The target is a bacterial type II toxin-antitoxin system VapC family toxin: MITAVADSHVLNWYLSGDKPLSDSARQHLETTLTNRDQIAVSTISIVELIYLTEKGRIGSKILTSLTTDLSEANGLFKEIPLDIQVARAFTRIVHADIPEMFDRVIAATALMLNVPLITADHKIRAANIPTIW

The starting binder is a nanobody, numbered sequentially along its chain: QVQLVESGGGLVQPGGSLRLSCAASRSISNIYYLGWYRQAPGKERESVASHFLGLIIYYADSVKGRFTISRDNAKNTVYLQMNSLKPEDTAVYYCTTVYRNSNRASWGQGTQVTVSS

Modelled complex:
Amino acid sequence: MITAVADSHVLNWYLSGDKPLSDSARQHLETTLTNRDQIAVSTISIVELIYLTEKGRIGSKILTSLTTDLSEANGLFKEIPLDIQVARAFTRIVHADIPEMFDRVIAATALMLNVPLITADHKIRAANIPTIW
Amino acid sequence: QVQLVESGGGLVQPGGSLRLSCAASRSISNIYYLGWYRQAPGKERESVASHFLGLIIYYADSVKGRFTISRDNAKNTVYLQMNSLKPEDTAVYYCTTVYRNSNRASWGQGTQVTVSS
């Protein structure tokens, strides 16, 4: 069962061990893992991590950790493609609330799946969608 | 099936230390996830410390700098070193493991830690 969507920053922080991750977000991820449930990640977040790794802006261990987990038969992360169902959900988000396109795709993925979005972004947390932080 | 047996709990004064052990019945060298959880009376179970993919270590904010997760693969044992213990650390502590490609987490029966004067 998918319990939440992680945005690109949360995915980066969890996979790097970086300390900005809130205690509430970490507890949700850890509980999801031990219940053998999953955290959704948009394909667009995966592409973003690949791009940042190639540019040397994040360490290669983050992408290696993600690909290792995605290859695990019962891994924590589940890739959710950007498809027409996500695109339909995209129209349910007011552009003024989430003007950045990649953020809006990730939020739309959470709406489509009917689960909260784990995010530290103040604009997204102020939007009319369920969030965890 | 993996059997996990926790030990090392007990009664300790504030400021004291305890080391919890979790003996696994199978090798832990091929492990996906190791964790220590705790549950205090009237509260939900929470992750205290964990080791994900053999690379990533997390601690709950309430225990950072005081608790350390470690392991000895030769002994198939996971440890939780707990220093500077506080009354709010009083809880039943559980060890959990997830093996590579497993669809279930294994849990121990728990060990009680009580911190009081």

However plausible they look, all structures and binding effects described here are computed, not measured.

The binding prediction for p.Asn101Ala with p.Asn103Trp, both in CDR3, is a large loss against the starting design. Binder Asn101 hydrogen-bonds to the target loop at Glu72, Ala73 and Asn74, whereas alanine finds no lasting contact. Trp103 gains packing on target Asn74 and a backbone hydrogen bond to Arg36, but binder Tyr32 and Tyr37 lose contacts. Neither substitution can be blamed alone, and the starting design remains the current lead.

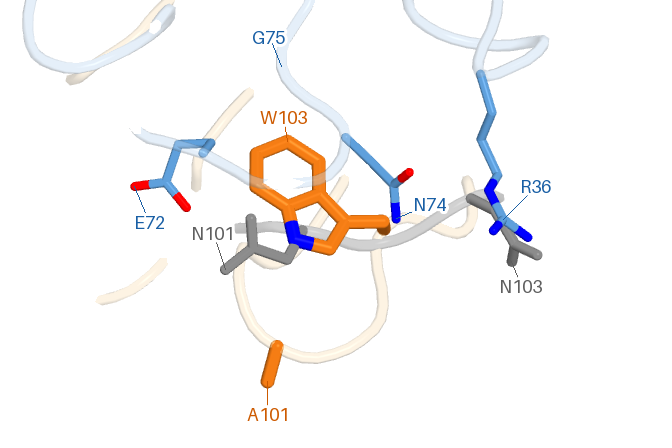
The p.Asn101Ala and p.Asn103Trp sites near target Arg36, Glu72 and Asn74, with the old binder overlaid on the new pose, old side chains gray, new ones orange and target residues blue. Throughout, dashed lines are the polar contacts of just the one model drawn; the text goes by what most predictions agree on, which may be fewer bonds.

Following p.Val98Asn in CDR3, the binder is expected to bind far less tightly. Asparagine keeps valine's packing against target Arg36 and adds a hydrogen bond to the backbone of Leu33, while binder Tyr32 stops resting on target Asp69. The contacts do not explain so large a loss, though partly burying a polar amide may be costly.

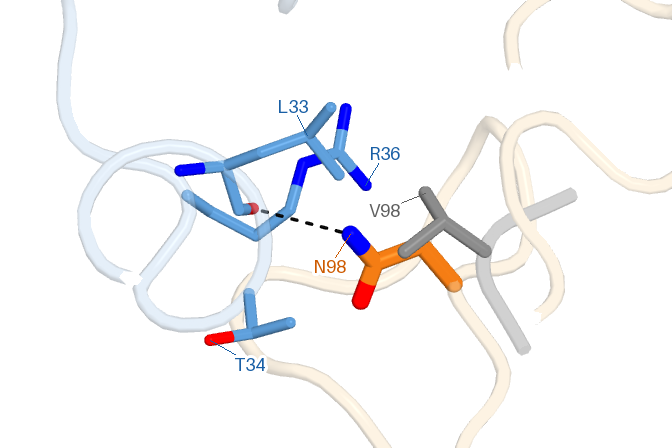
The p.Val98Asn site beside target Leu33, Thr34 and Arg36.

Together, p.Tyr33Ile and p.Thr96Tyr leave a much weaker predicted binder. In CDR1, Tyr33 hydrogen-bonds to target Glu30 and lies against Leu33 and Thr34 on the same helix, while Thr96 in CDR3 only grazes target Thr34. The variant cannot be placed reliably, so lost ring packing and added bulk are both only possible causes.

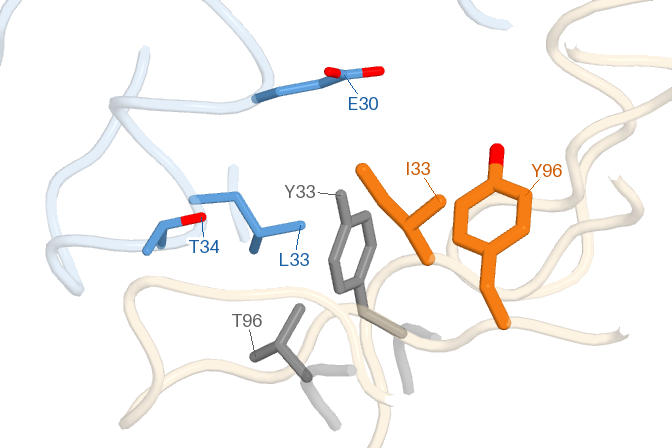
The p.Tyr33Ile and p.Thr96Tyr sites with target Glu30, Leu33 and Thr34.

The computed call for p.Ser50Lys in CDR2 is a large loss. The small serine hydrogen-bonds to target Glu30. Lysine offers a complementary charge, yet no dependable bound arrangement emerges, which suggests that its length is hard to accommodate here.

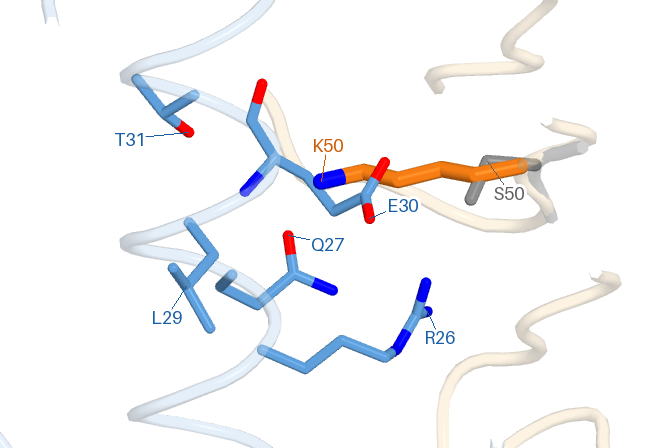
The p.Ser50Lys variant overlaid on the earlier pose, near target Arg26, Gln27 and Glu30.

With p.Tyr33Phe, the binder is predicted to bind less tightly. The ring still covers target Glu30, Leu33 and Thr34, but its hydrogen bond to Glu30 disappears with the hydroxyl, and binder Tyr37 loses its packing on target Thr34. Binder Tyr37 and Ser47 pick up bonds to the Glu30 side chain, apparently without making up for the missing hydroxyl.

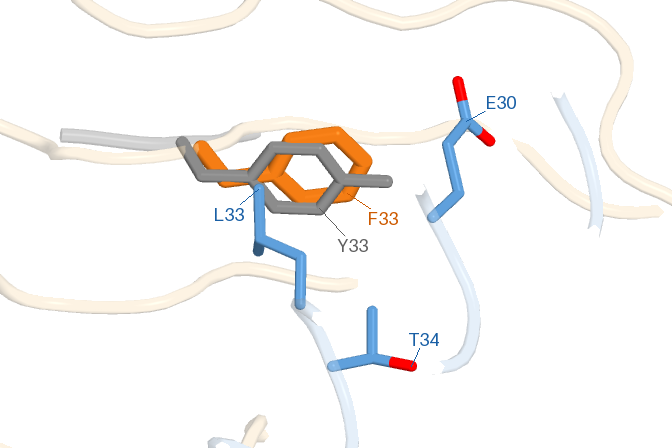
The p.Tyr33Phe site against target Glu30, Leu33 and Thr34.

The substitution p.Phe52Trp leaves the modelled binder far weaker. This CDR2 phenylalanine sits in a hydrophobic patch formed by target Tyr14, Leu15, Leu33, Leu76 and Phe77. Tryptophan gives up Leu15, Leu76 and Phe77 for Leu29 and Glu30, so the larger ring probably cannot settle into the same space.

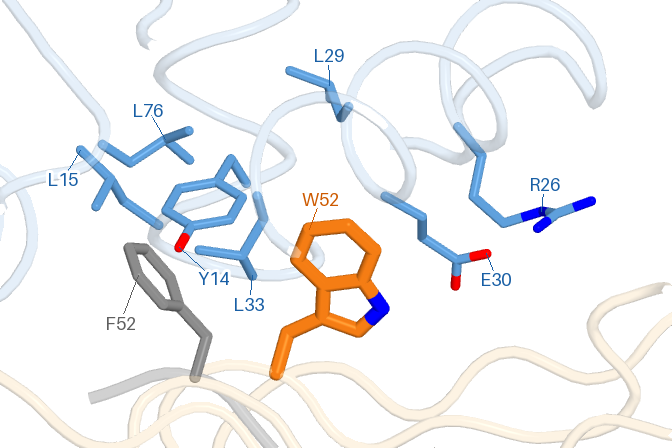
The p.Phe52Trp site among target Tyr14, Leu15, Leu29, Leu33 and Leu76.

For p.Ile56His with p.Tyr59Lys, both in CDR2, the prediction is a large loss. Ile56 rests on target Leu15; histidine keeps that contact, bonds to its backbone and reaches Ser16 and Gly17. Binder Tyr59 only brushes target Arg26, and lysine finds no stable partner. Binder Tyr32 and Phe52 both lose some packing, which may outweigh the histidine's additions.

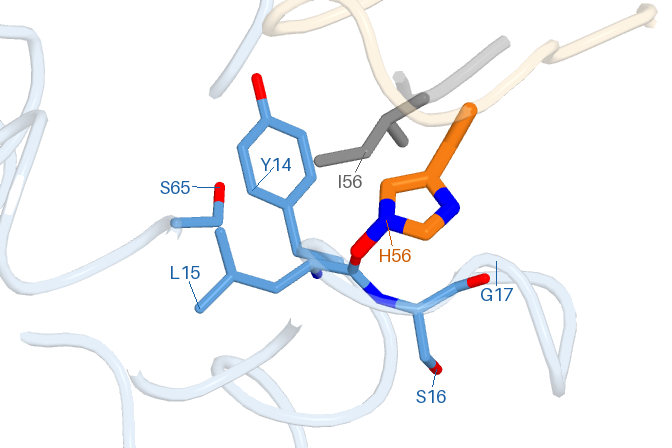
The p.Ile56His site beside target Leu15, Ser16 and Gly17.

Following p.Asn101Gly and p.Asn103Lys, the binder is expected to bind more tightly. Gly101 keeps the backbone hydrogen bond to target Asn74 but drops those to Glu72 and Ala73. Lys103, like the asparagine before it, only skims target Arg36 and Asn74. The contacts do not explain the gain, although glycine may let CDR3 turn with less strain. Both substitutions carry forward in the current lead.

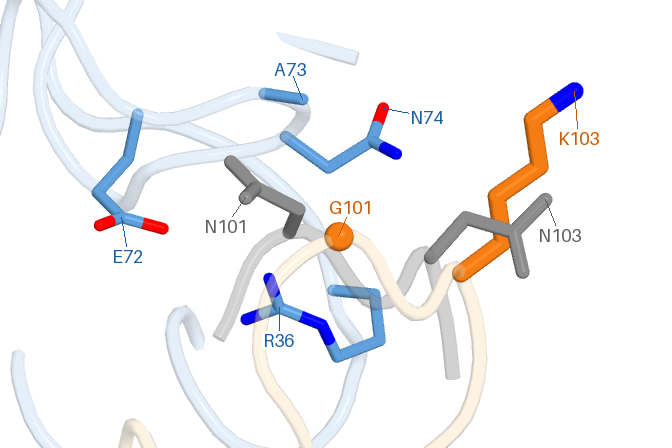
The p.Asn101Gly and p.Asn103Lys sites near target Arg36, Glu72, Ala73 and Asn74.

Combining p.Tyr32Val and p.Arg100Thr leaves a far weaker binder in the prediction. Tyr32 in CDR1 lies against target Leu33, Asp69, Glu72 and Gly75, and hydrogen-bonds to Asp69 and the Leu76 backbone; valine sustains none of this. Threonine removes the salt bridge from CDR3 to target Glu72, and binder Tyr58 also loses contacts. Either substitution could account for the drop.

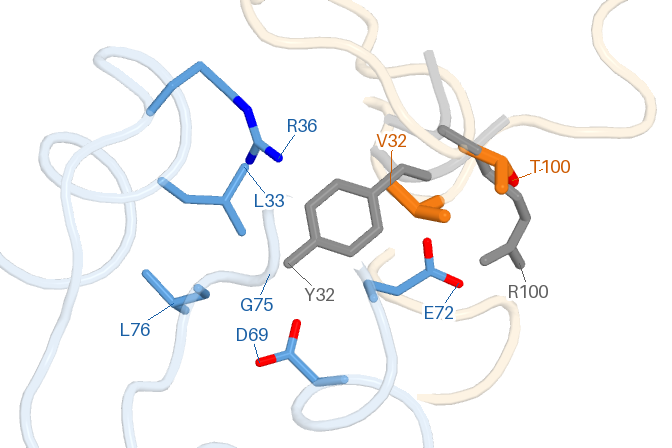
The p.Tyr32Val and p.Arg100Thr sites with target Leu33, Asp69, Glu72 and Leu76.

The computed call for p.Tyr58Asn in CDR2 is a gain. Asparagine still packs against target Tyr14 and bonds to its backbone, giving up only the contact with Gly17. Meanwhile, binder Phe52 gains packing on target Leu15, and the backbone of binder Tyr59 bonds to target Arg26. The smaller side chain may let its neighbours sit closer. This design becomes the current lead.

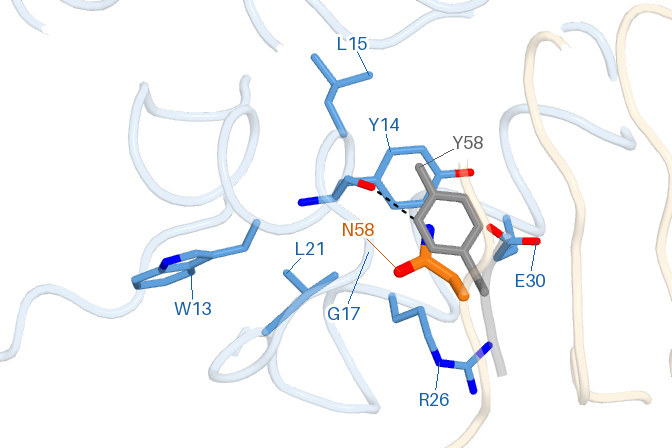
The p.Tyr58Asn site near target Tyr14, Leu15, Gly17 and Arg26.

After p.Tyr33Asp and the reversion p.Asn58Tyr, predicted binding is far weaker. Asp33 still touches target Leu33, but replaces the hydrogen bond to Glu30 with a nearby negative charge, and binder Ser47 loses bonds to target Arg26 and Glu30. Tyr58 spreads onto target Leu15, Gly17 and Arg26. Repulsion is a likely contributor, though the reversion also undoes the preceding gain.

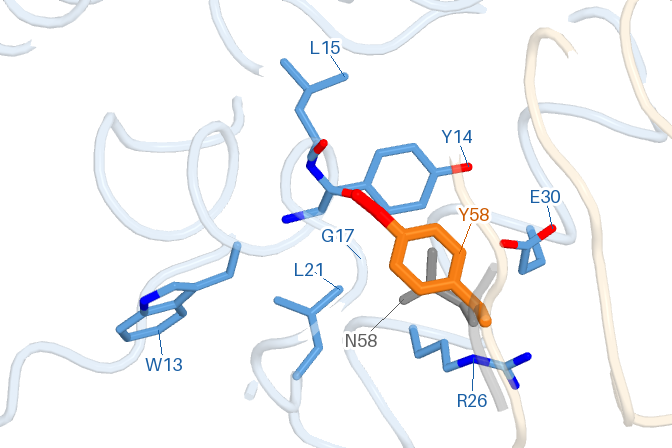
The p.Asn58Tyr site near target Tyr14, Leu15, Gly17 and Arg26.

The substitution p.Arg104Glu leaves a binder predicted to be about as good as the current lead. Either side chain at this CDR3 position makes only glancing contact with target Arg36, probably too little for the charge reversal to matter. It is not carried forward.

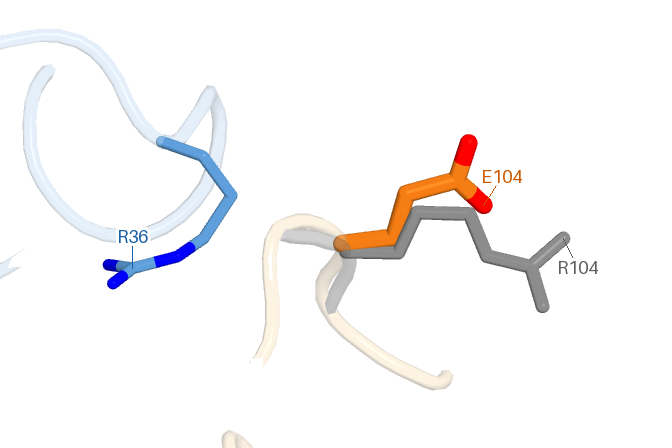
The p.Arg104Glu site with target Arg36.

The prediction for p.Tyr33Trp with p.Ser50Lys is a large loss. Trp33 stays against target Leu33 and Thr34 but no longer engages Glu30, while Lys50 replaces serine's hydrogen bond to Glu30 with a salt bridge. Binder Tyr32 and Tyr37 both exchange contacts. The bulkier pair may crowd the target helix, and the salt bridge does not appear to compensate.

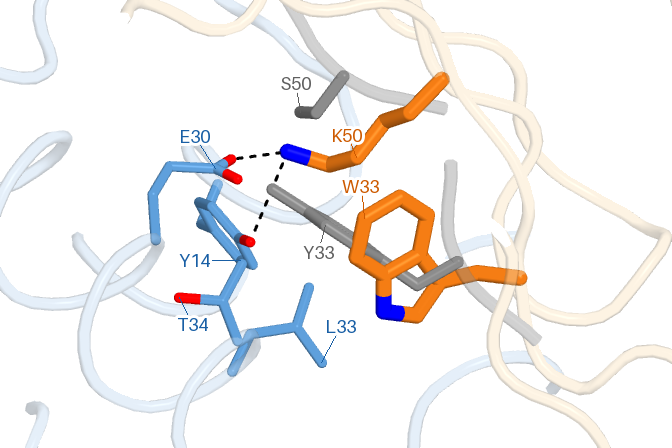
The p.Tyr33Trp and p.Ser50Lys sites with target Tyr14, Glu30, Leu33 and Thr34.

Following p.Tyr32Val and p.Arg100Pro, the binder is expected to bind less tightly. Tyrosine's packing and its bonds to target Asp69 and Leu76 disappear, as does arginine's salt bridge, leaving both new residues at the fringe of target Glu72. A new backbone bond from binder Gly101 to that glutamate may soften the loss.

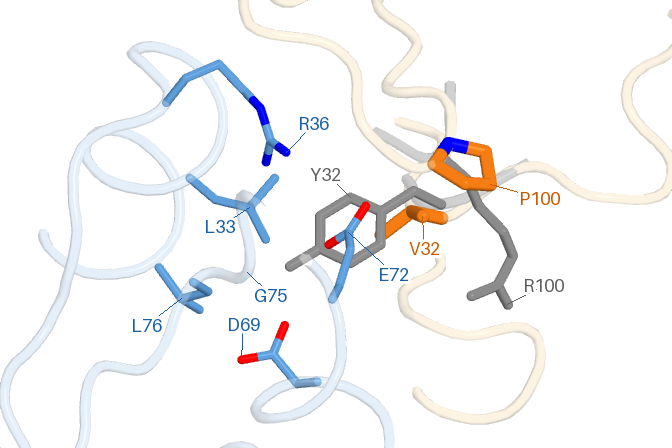
The p.Tyr32Val and p.Arg100Pro sites with target Leu33, Asp69, Glu72 and Leu76.

In CDR2, p.Ile57Ser leaves predicted binding about the same. Isoleucine and serine alike scarcely reach target Gly17, suggesting that this side chain contributes little to the interface. Binder Leu53 gains contact with target Asp69 without evident benefit, and the current lead keeps Ile57.

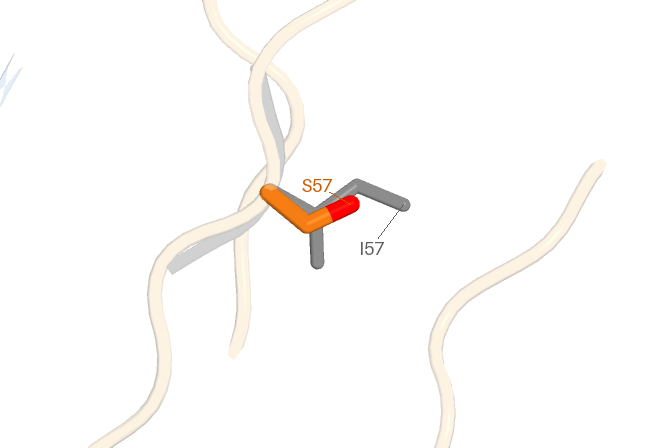
A close-up of p.Ile57Ser, with no target residue near enough to draw.

The computed call for p.Tyr32Phe with p.Val98Pro is a large loss. Phenylalanine lacks the hydroxyl that bonds to target Asp69 and Leu76, and proline may distort the CDR3 backbone where valine meets target Arg36. No trustworthy complex is obtained, so both explanations remain conjecture.

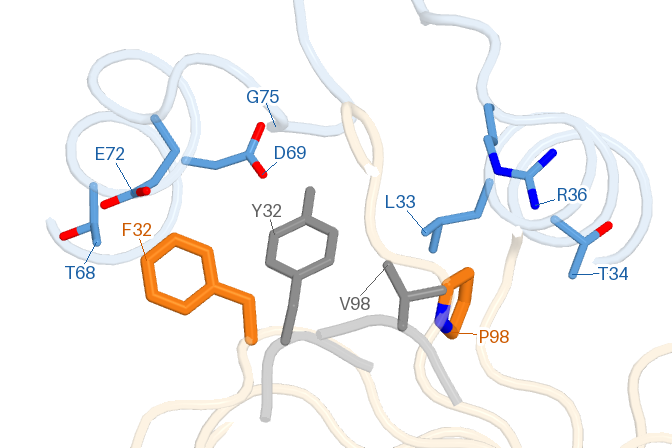
The p.Tyr32Phe and p.Val98Pro sites with target Leu33, Arg36, Asp69 and Glu72.

With p.Ser50Gly and p.Ser102Gly, the binder is predicted to bind about as tightly as the current lead. Gly50 loses the hydrogen bond to target Glu30, while Gly102 in CDR3 retains the backbone bond to target Arg36. Binder Asn58 gains packing on target Arg26. Both serine hydroxyls seem dispensable, unless opposing effects cancel. Neither substitution is kept.

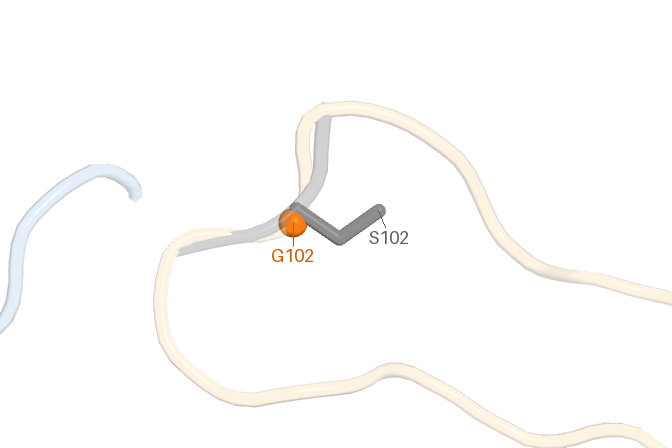
A close-up of p.Ser102Gly, with no target residue drawn.

The best design overall carries p.Tyr58Asn, p.Asn101Gly and p.Asn103Lys, has a confidently modelled interface, and is predicted to bind far better than the start: QVQLVESGGGLVQPGGSLRLSCAASRSISNIYYLGWYRQAPGKERESVASHFLGLIINYADSVKGRFTISRDNAKNTVYLQMNSLKPEDTAVYYCTTVYRGSKRASWGQGTQVTVSS

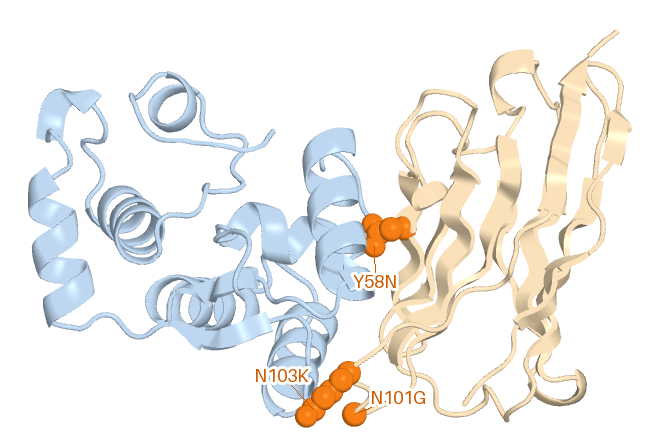
The whole final complex, with the target pale blue, the binder pale orange and side chains that differ from the start as orange spheres.

The predictions favor a binder built around closely fitting aromatic residues. Position 33 prefers tyrosine, with its ring on target Leu33 and Thr34 and its hydroxyl on Glu30. Position 52 prefers phenylalanine to tryptophan in the target's hydrophobic patch, and position 98 prefers valine to asparagine against target Arg36. Binder Tyr32 and Arg100, facing acidic target Asp69 and Glu72, also look worth keeping, although neither is substituted alone. Framework Tyr37, Ser47 and Trp107 contact the target helix bearing Glu30 and Thr34, but their preferences are untested.

Around that core, predicted binding favors compact side chains: asparagine at binder position 58, serine or perhaps glycine at 50, and glycine at 101 paired with lysine at 103. Peripheral positions 57 and 104 tolerate the substitutions tried without gaining from them. The predictions argue against lysine at 50, a larger ring at 52, removing the hydroxyl or adding an acid at 33, and accepting a new hydrogen bond or salt bridge at the expense of the existing aromatic contacts.